# Editing a minibinder against a bacterial PAP2-family protein

The target is a bacterial phosphatidic acid phosphatase type 2/haloperoxidase domain-containing protein: MNDRYLPTPEPKPQYHPDSYQESQAVVEAMKNPDMEYFLLTDESPRAAYIQYLENHNLEYDPEKLAEIIKDSFPLVMAHKTYYNRPRPAQVNSQITPEPSETAKTPAYPSGHTFQSYLIAQHLSKKYPRHTLSFYRIARRIAHARVSVGLHYPSDNAKAFHLAHSL

The starting design is a 64-residue minibinder: VPSKEELLAQIRKDYEHIFRYLYGDGDDDDDEEVNERIEKMTEENLAKSEKYVDRLLAGDDNVA

Computed backbone of the complex, before any changes:
């Protein structure tokens, strides 16, 4: 198979229509920050899923959840470093983000959001009747990071697409 | 665009930081056993990340 007459791909940092422009969505979200979910999940998104599973008396494998998190890093770190997107606070001085040891890497894609969707996919296979709830948890984790100034909405959209590409 | 070597060097630093935060034993920077474990995790994951870096850098080579 030849490849074709496709345009030469250029590996670029996130080609934002405008990171400053999108940072305005972060400012808006920060008017009502989801501190509870941010604090619950900043170390790991697993905490939100474990809370739900225990509240509903659903069995789960803690080692499998830990494995999903660990296996997520290779793709995320490669993409973050390749795109090198600055975080919202680096482009908009109105943004004072919550401190986070897990937010010391470039913004794009969101690692927490990617991990959350991987966990949602796994748990939805085991408990199909809870699928909407597992995805609601993932969306809330994703939004919490935006609402505390750490991510753009498009970081979350990319993470969703990557999780559902494989 | 940074070189492959520059990307991997930055990824290594990021792995060392995040893995020490997530999987270290608090402030045990002098703990040889913890340091060796973090280094092993870093190297294993760096090797896996390299495959994704190769794909990203060679976006127009994926038909060979």
């Amino acid at each position: 198979m030849n490849d074709r007459y496709l345009p030469t791909p250029e590996p670029k940092p996130q080609y934002h229509p405008d990171s400053y422009q999108e940072s305005q969505a972060v400012v808006e979200a920060m008017k009502n920050p989801d501190m509870e979910y941010f604090l619950l999940t900043d170390e790991s998104p697993r905490a939100a899923y474990i809370q739900y599973l225990e509240n509903h008396n659903l069995e789960y494998d803690p080692e499998k959840l830990a494995e999903i998190i660990k296996d997520s890093f290779p793709l995320v770190m490669a993409h973050k470093t390749y795109y090198n997107r600055p975080r919202p606070a680096q482009v908009n001085s109105q943004i004072t983000p919550e401190p986070s040891e897990t937010a010391k890497t470039p913004a794009y894609p969101s690692g927490h959001t990617f991990q959350s969707y991987l966990i949602a996919q796994h748990l939805s296979k085991k408990y199909p009747r809870h699928t909407l709830s597992f995805y609601r948890i993932a969306r809330r984790i994703a939004h919490a990071r935006v609402s505390v100034g750490l991510h753009y909405p498009s970081d979350n959209a990319k993470a969703f697409h990557l999780a559902h590409s494989l | 665009v940074p070189s492959k070597e520059e990307l991997l060097a930055q990824i290594r630093k990021d792995y060392e930081h995040i893995f020490r935060y997530l999987y270290g034993d608090g402030d045990d920077d002098d703990d040889e056993e913890v340091n060796e474990r973090i280094e092993k995790m870093t190297e294993e994951n760096l090797a896996k990340s390299e495959k994704y870096v190769d794909r990203l850098l060679a976006g127009d080579d994926n038909v060979a």

The site centres on a target helix that presents a largely hydrophobic strip: Phe73, Pro74, Leu75, Met77, Ala78, Thr81 and Tyr82. The binder's first helix runs along this strip and reaches a target loop carrying Glu101, Thr102, Lys104 and Thr105. Its second helix covers the target from Pro74 to Tyr82.

All structures and binding outcomes here come from computation, not experiment. Each mutant is built on the current lead, initially the starting design, and compared with it.

## S49A

Replacing Ser49 in the binder's second helix with alanine puts the mutant far behind in the prediction. The serine rests against target Pro74 and hydrogen-bonds to its backbone, while alanine keeps the contact without the bond. Elsewhere, binder Leu57 loses target Tyr82, although binder Ile11 gains target Ala78 and binder His17 bonds to the backbone of target Glu101. The missing hydroxyl may be costly in this particular background, but its effect is entangled with those other shifts.

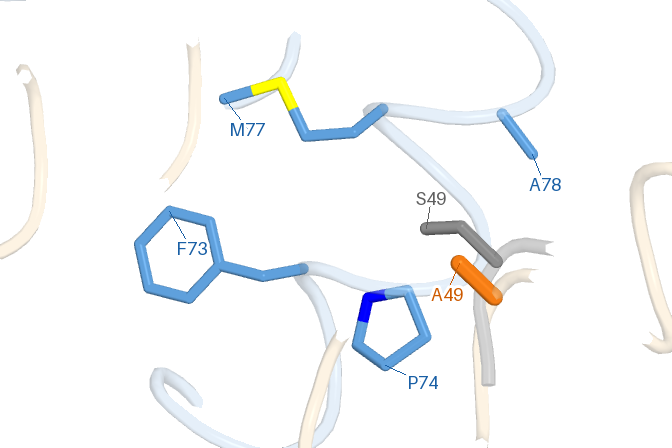
S49A beside target Phe73, Pro74, Met77 and Ala78, with the old side chain in gray, the new one in orange and target residues in blue. These views use one predicted model apiece and draw its polar contacts as dashes; the description keeps to bonds found in a majority of the models.

## L7W/L22A

This mutant enlarges one first-helix leucine and shrinks another, and it comes out far behind. In the current lead, Leu7 lies against target Thr81 and Tyr82, and Leu22 meets target Phe73. The mutant cannot be placed reliably on the target. Tryptophan may crowd one end of the strip, alanine may uncover the other, or both.

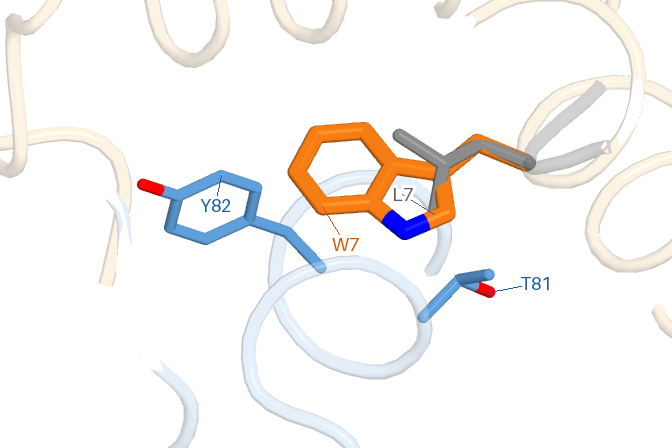
L7W near target Thr81 and Tyr82, with the mutant overlaid on the earlier design's pose.

## E6Q/N45S

With glutamine at position 6 in the first helix and serine at 45 in the second, the binder comes out ahead in the prediction. Position 6 loses a negative charge but has no stable target contact before or after. Asn45 grazes target Lys70, Phe73 and Pro74, whereas the smaller serine grazes only Pro74, and binder Met41 now settles against target Lys70. A smaller residue may let the second helix seat better, though neither edit is tested alone. Both are carried forward.

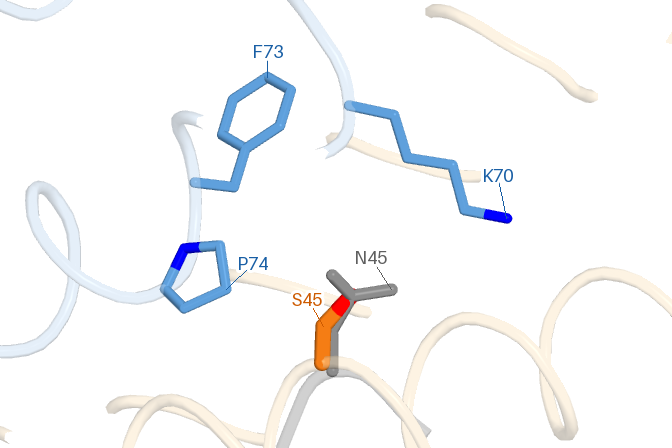
N45S with target Lys70, Phe73 and Pro74.

## Y52L/D61Y

Leucine at 52 in the second helix, paired with tyrosine at 61 in the binder's tail loop, falls behind the current lead. Leu52 still meets target Pro74 and Leu75, although binder Ser49 loses its close fit with Pro74. Asp61 hydrogen-bonds to target Tyr83 and forms a salt bridge with target Lys158; tyrosine gives these up to lie against target Pro13 and Gln14. Losing a matched charge is a plausible cost, but the smaller residue at 52 could contribute.

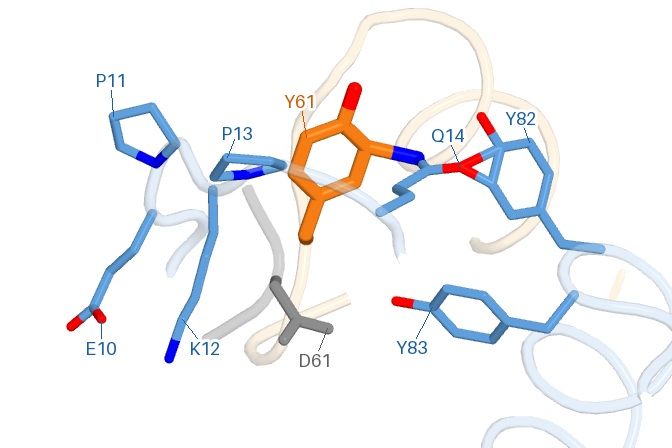
D61Y among target residues including Pro13, Gln14, Tyr82 and Tyr83.

## V1Q/Y23W

The prediction puts this mutant, with glutamine at the binder's N-terminus and tryptophan at 23 in the first helix, ahead. Val1 has no lasting contact, and Gln1 only brushes target Lys12 and Tyr82. Tyr23 skims target Ile69, Lys70 and Phe73, while Trp23 sits firmly against Lys70 and Phe73. A broad indole suits both an aromatic neighbour and the hydrocarbon stem of a lysine, making it the likelier contributor, though it is not isolated. Both edits join the current lead.

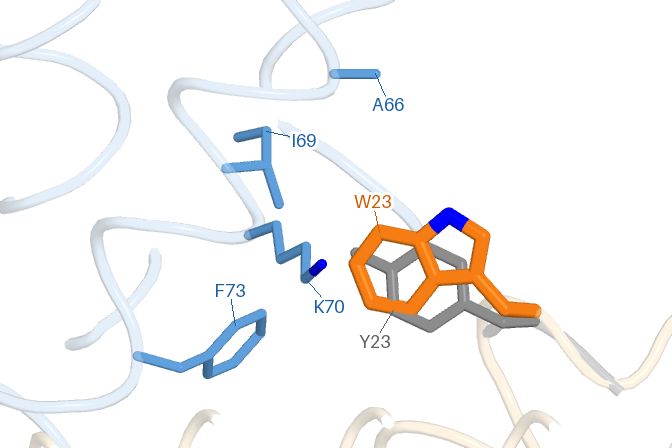
Y23W with target Ala66, Ile69, Lys70 and Phe73.

## Q10L

Swapping Gln10 in the first helix for leucine leaves the binder far behind. The glutamine lies against target Arg4 and Thr81, and the mutant has no dependable binding pose. Those neighbours are polar, so an amide may suit this spot better than a branched hydrocarbon, even without a modelled hydrogen bond.

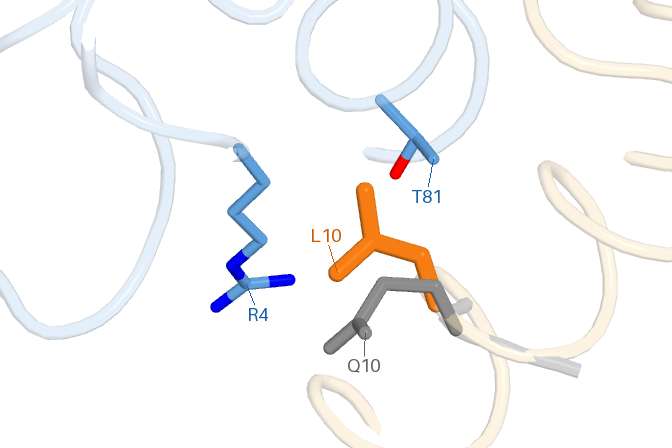
Q10L near target Arg4 and Thr81, superimposed on the earlier pose.

## Y15L

Leucine in place of Tyr15, also in the first helix, comes out ahead in the prediction. The tyrosine contacts target Phe73 and Met77 and hydrogen-bonds to the Phe73 backbone. Leucine drops the bond but keeps both neighbours. Meanwhile, binder Ile11 gains target Ala78, and binder Gln10 loses target Arg4. A compact aliphatic side chain may fit this greasy patch well enough to outweigh the hydrogen bond. The edit is kept.

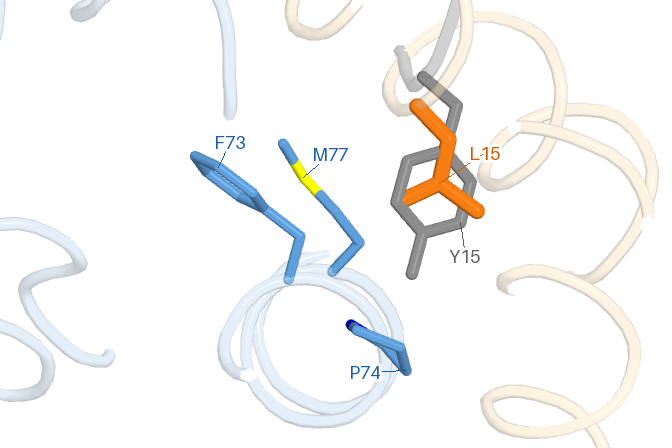
Y15L with target Phe73, Pro74 and Met77.

## L7Y/S45T

Tyrosine at binder position 7 and threonine at 45 together land far behind. Tyr7 retains the leucine's partners, target Thr81 and Tyr82, and Thr45 presses more closely on target Pro74 than serine does. However, the binder shifts: its Ser49 and Asp61 lose their respective hydrogen bonds to target Pro74 and His79, and its Leu57 leaves target Tyr82. Extra bulk at either edited position may lever the helices out of place.

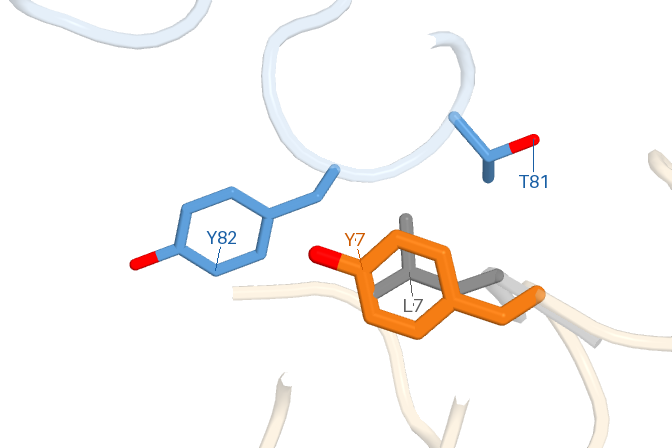
L7Y with target Thr81 and Tyr82.

## Q10V/Y52F

This mutant makes a residue in each helix less polar and trails the current lead by a wide margin. Before the edits, Gln10 touches target Thr81, and Tyr52 covers target Pro74 and Leu75. Afterwards, the prediction finds no trustworthy arrangement. The result echoes Q10L, but removing the Tyr52 hydroxyl may also matter.

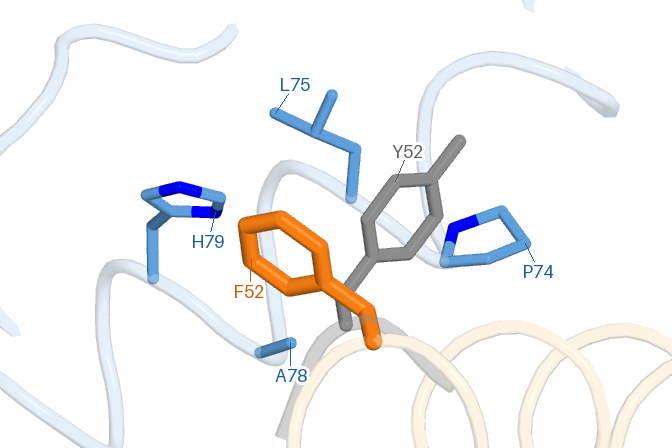
Y52F near target Pro74, Leu75, Ala78 and His79, overlaid on the earlier pose.

## L7F/L56I

Changing binder Leu7 to phenylalanine and Leu56, in the second helix, to isoleucine also comes out far behind. Both leucines touch target Tyr82, with Leu7 also reaching target Thr81, and Leu56 reaching target His79 and Tyr83. The mutant's placement is too uncertain to read contacts from. Both replacements are hydrophobic, which points to shape as the problem: a bulky ring at 7, branching next to the backbone at 56, or both.

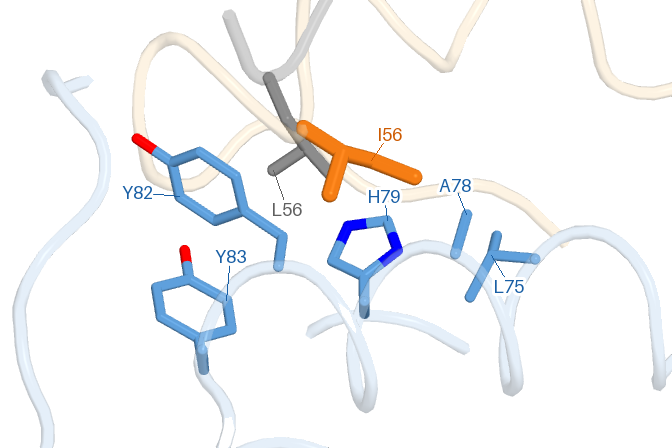
L56I near target His79, Tyr82 and Tyr83, superimposed on the earlier pose.

## Y21F

Removing the hydroxyl from Tyr21 in the first helix leaves the mutant about level in the prediction. Either ring contacts target Glu43, Glu101 and Thr102, suggesting that the hydroxyl adds little despite the polar surroundings. The current lead keeps tyrosine.

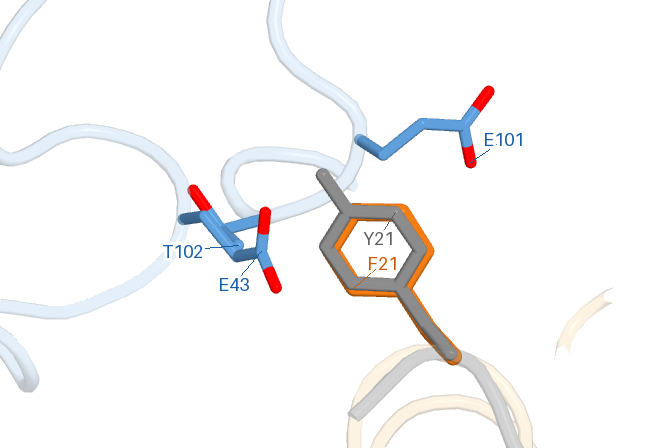
Y21F with target Glu43, Glu101 and Thr102.

## I18V

Trimming Ile18 in the first helix to valine sends the binder far behind. Isoleucine spans target Phe73, Met77 and Thr102, linking the target's helix and loop. Valine, just one carbon smaller, reaches only Phe73. Farther away, binder Leu56 loses target Tyr83, binder Asp61 its bond to target His79, and binder Val63 its contact with target Ser165. Filling this space seems to help seat the whole binder.

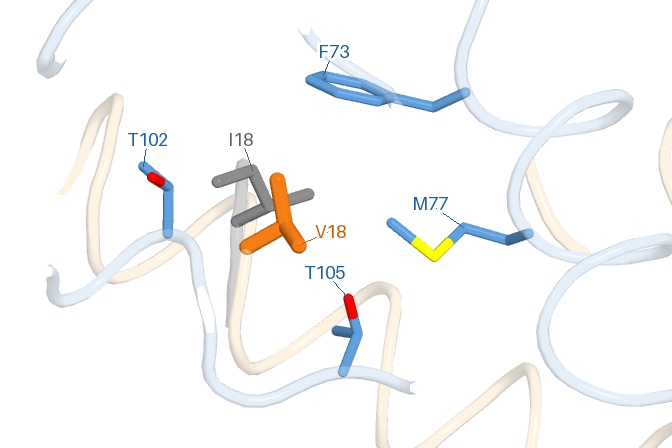
I18V with target Phe73, Met77, Thr102 and Thr105.

## L56F/D61F

With phenylalanine at both 56 and 61, the binder comes out far behind in the prediction. Leu56 nestles among target His79, Tyr82 and Tyr83, while Asp61 bonds to target His79, Tyr83 and Lys158. The mutant adopts a different pose, with Phe56 over at target Lys70 and Phe73, and Phe61 without a stable partner. Binder Leu57 and Val63 lose contacts too. Crowding at 56 and the loss of polar pairing at 61 are both plausible causes.

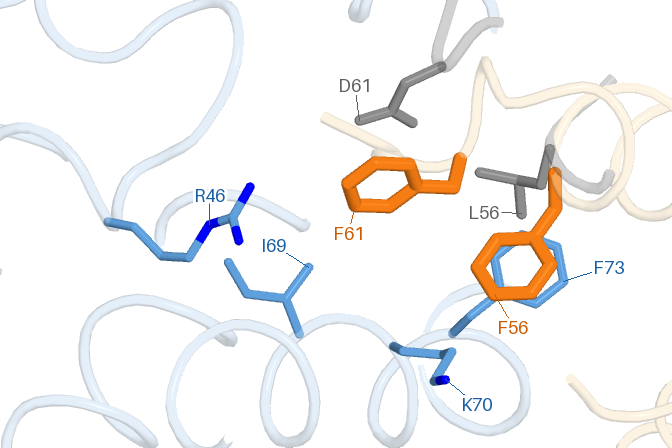
L56F/D61F near target Arg46, Ile69, Lys70 and Phe73, with the old binder overlaid on the new pose.

## V63I

Lengthening Val63 in the binder's tail to isoleucine produces a near tie. Both side chains touch target Leu75, and isoleucine trades target Ser165 and Leu166 for Leu162. The exchange appears to be even, and valine stays.

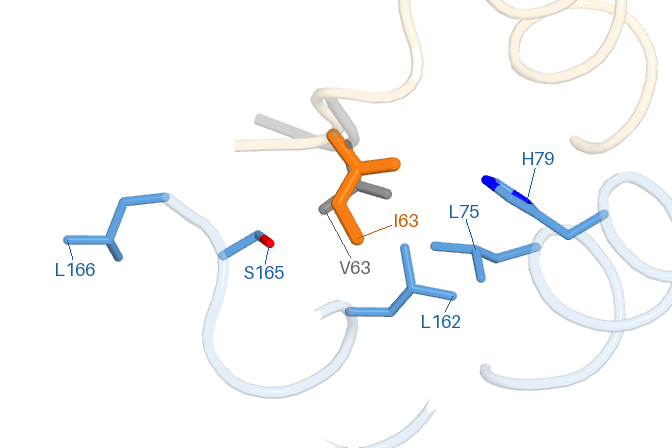
V63I with target Leu75, Leu162, Ser165 and Leu166.

## H17N/L57H

Asparagine at 17 in the first helix and histidine at 57 in the second put the mutant far behind. In the current lead, His17 only skims target Glu101 and Lys104, while Leu57 leans on target Tyr82. No reliable pose emerges for the mutant. Making the Tyr82 contact more polar could be the cost, but the edits cannot be separated.

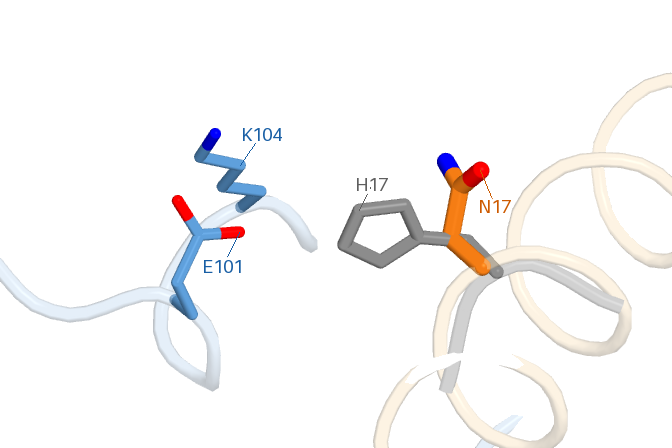
H17N near target Glu101 and Lys104, overlaid on the earlier pose.

## W23S/L56N

Replacing binder Trp23 with serine and Leu56 with asparagine drops the mutant far behind in the prediction. Trp23 covers target Lys70 and Phe73 at one end of the site, and Leu56 covers target His79, Tyr82 and Tyr83 at the other. The mutant has no convincing placement, perhaps because it sheds hydrophobic surface at both ends.

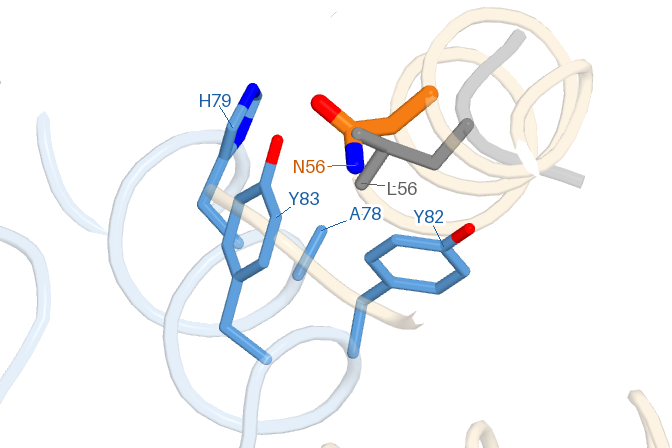
L56N near target Ala78, His79, Tyr82 and Tyr83, superimposed on the earlier pose.

## D14S/S49A

Serine at 14 in the first helix, combined with alanine at 49, comes out roughly even with the current lead and is not kept. Asp14 touches target Met77 and Thr105, while serine reaches only Met77. Ala49 again touches target Pro74 without the backbone hydrogen bond.

The contacts do not explain why S49A is so costly in the starting design yet tolerated here. Either D14S or the edits already carried forward may compensate.

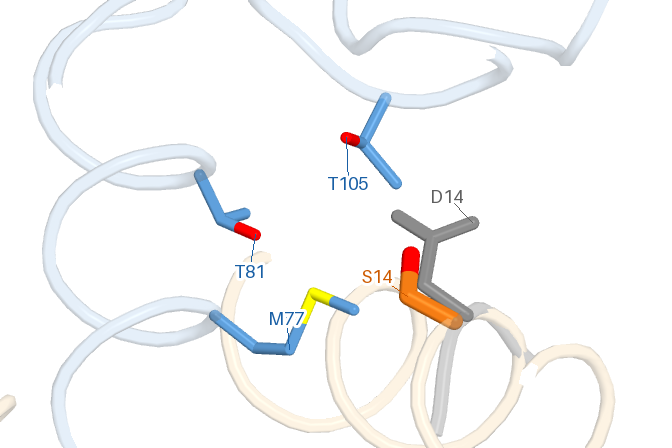
D14S with target Met77, Thr81 and Thr105.

## The final design: V1Q/E6Q/Y15L/Y23W/N45S

The best design comes out far ahead of the starting one in the prediction, with a confidently modelled interface.

Its sequence is: QPSKEQLLAQIRKDLEHIFRYLWGDGDDDDDEEVNERIEKMTEESLAKSEKYVDRLLAGDDNVA

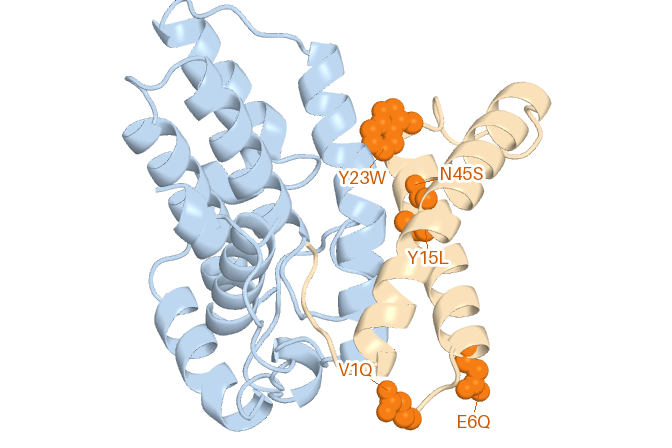
The final complex, with the target in pale blue, the binder in pale orange and the side chains that differ from the start as orange spheres.

## What this target wants from a binder

The predictions favor closely fitted hydrophobic side chains along the target helix. Around target Phe73 and Met77, that means leucine at binder position 15 and the full reach of isoleucine at 18, alongside Phe19 and Leu22. Tryptophan at 23 and a small serine at 45 also appear favorable, though each arrives with another edit.

Around target Tyr82, the predictions favor keeping binder leucines 7, 56 and 57. They also favor polar glutamine at 10, beside target Thr81, and aspartate at 61, facing target His79, Tyr83 and Lys158. Binder positions 21 and 63 tolerate conservative swaps, and the value of the Ser49 hydrogen bond seems to depend on the surrounding sequence.

The clearest things to avoid are shortening Ile18 and making position 10 hydrophobic. On the less direct evidence of paired edits, the predictions also disfavor aromatic rings at 7 or 61 and replacements for Leu56 or Leu57.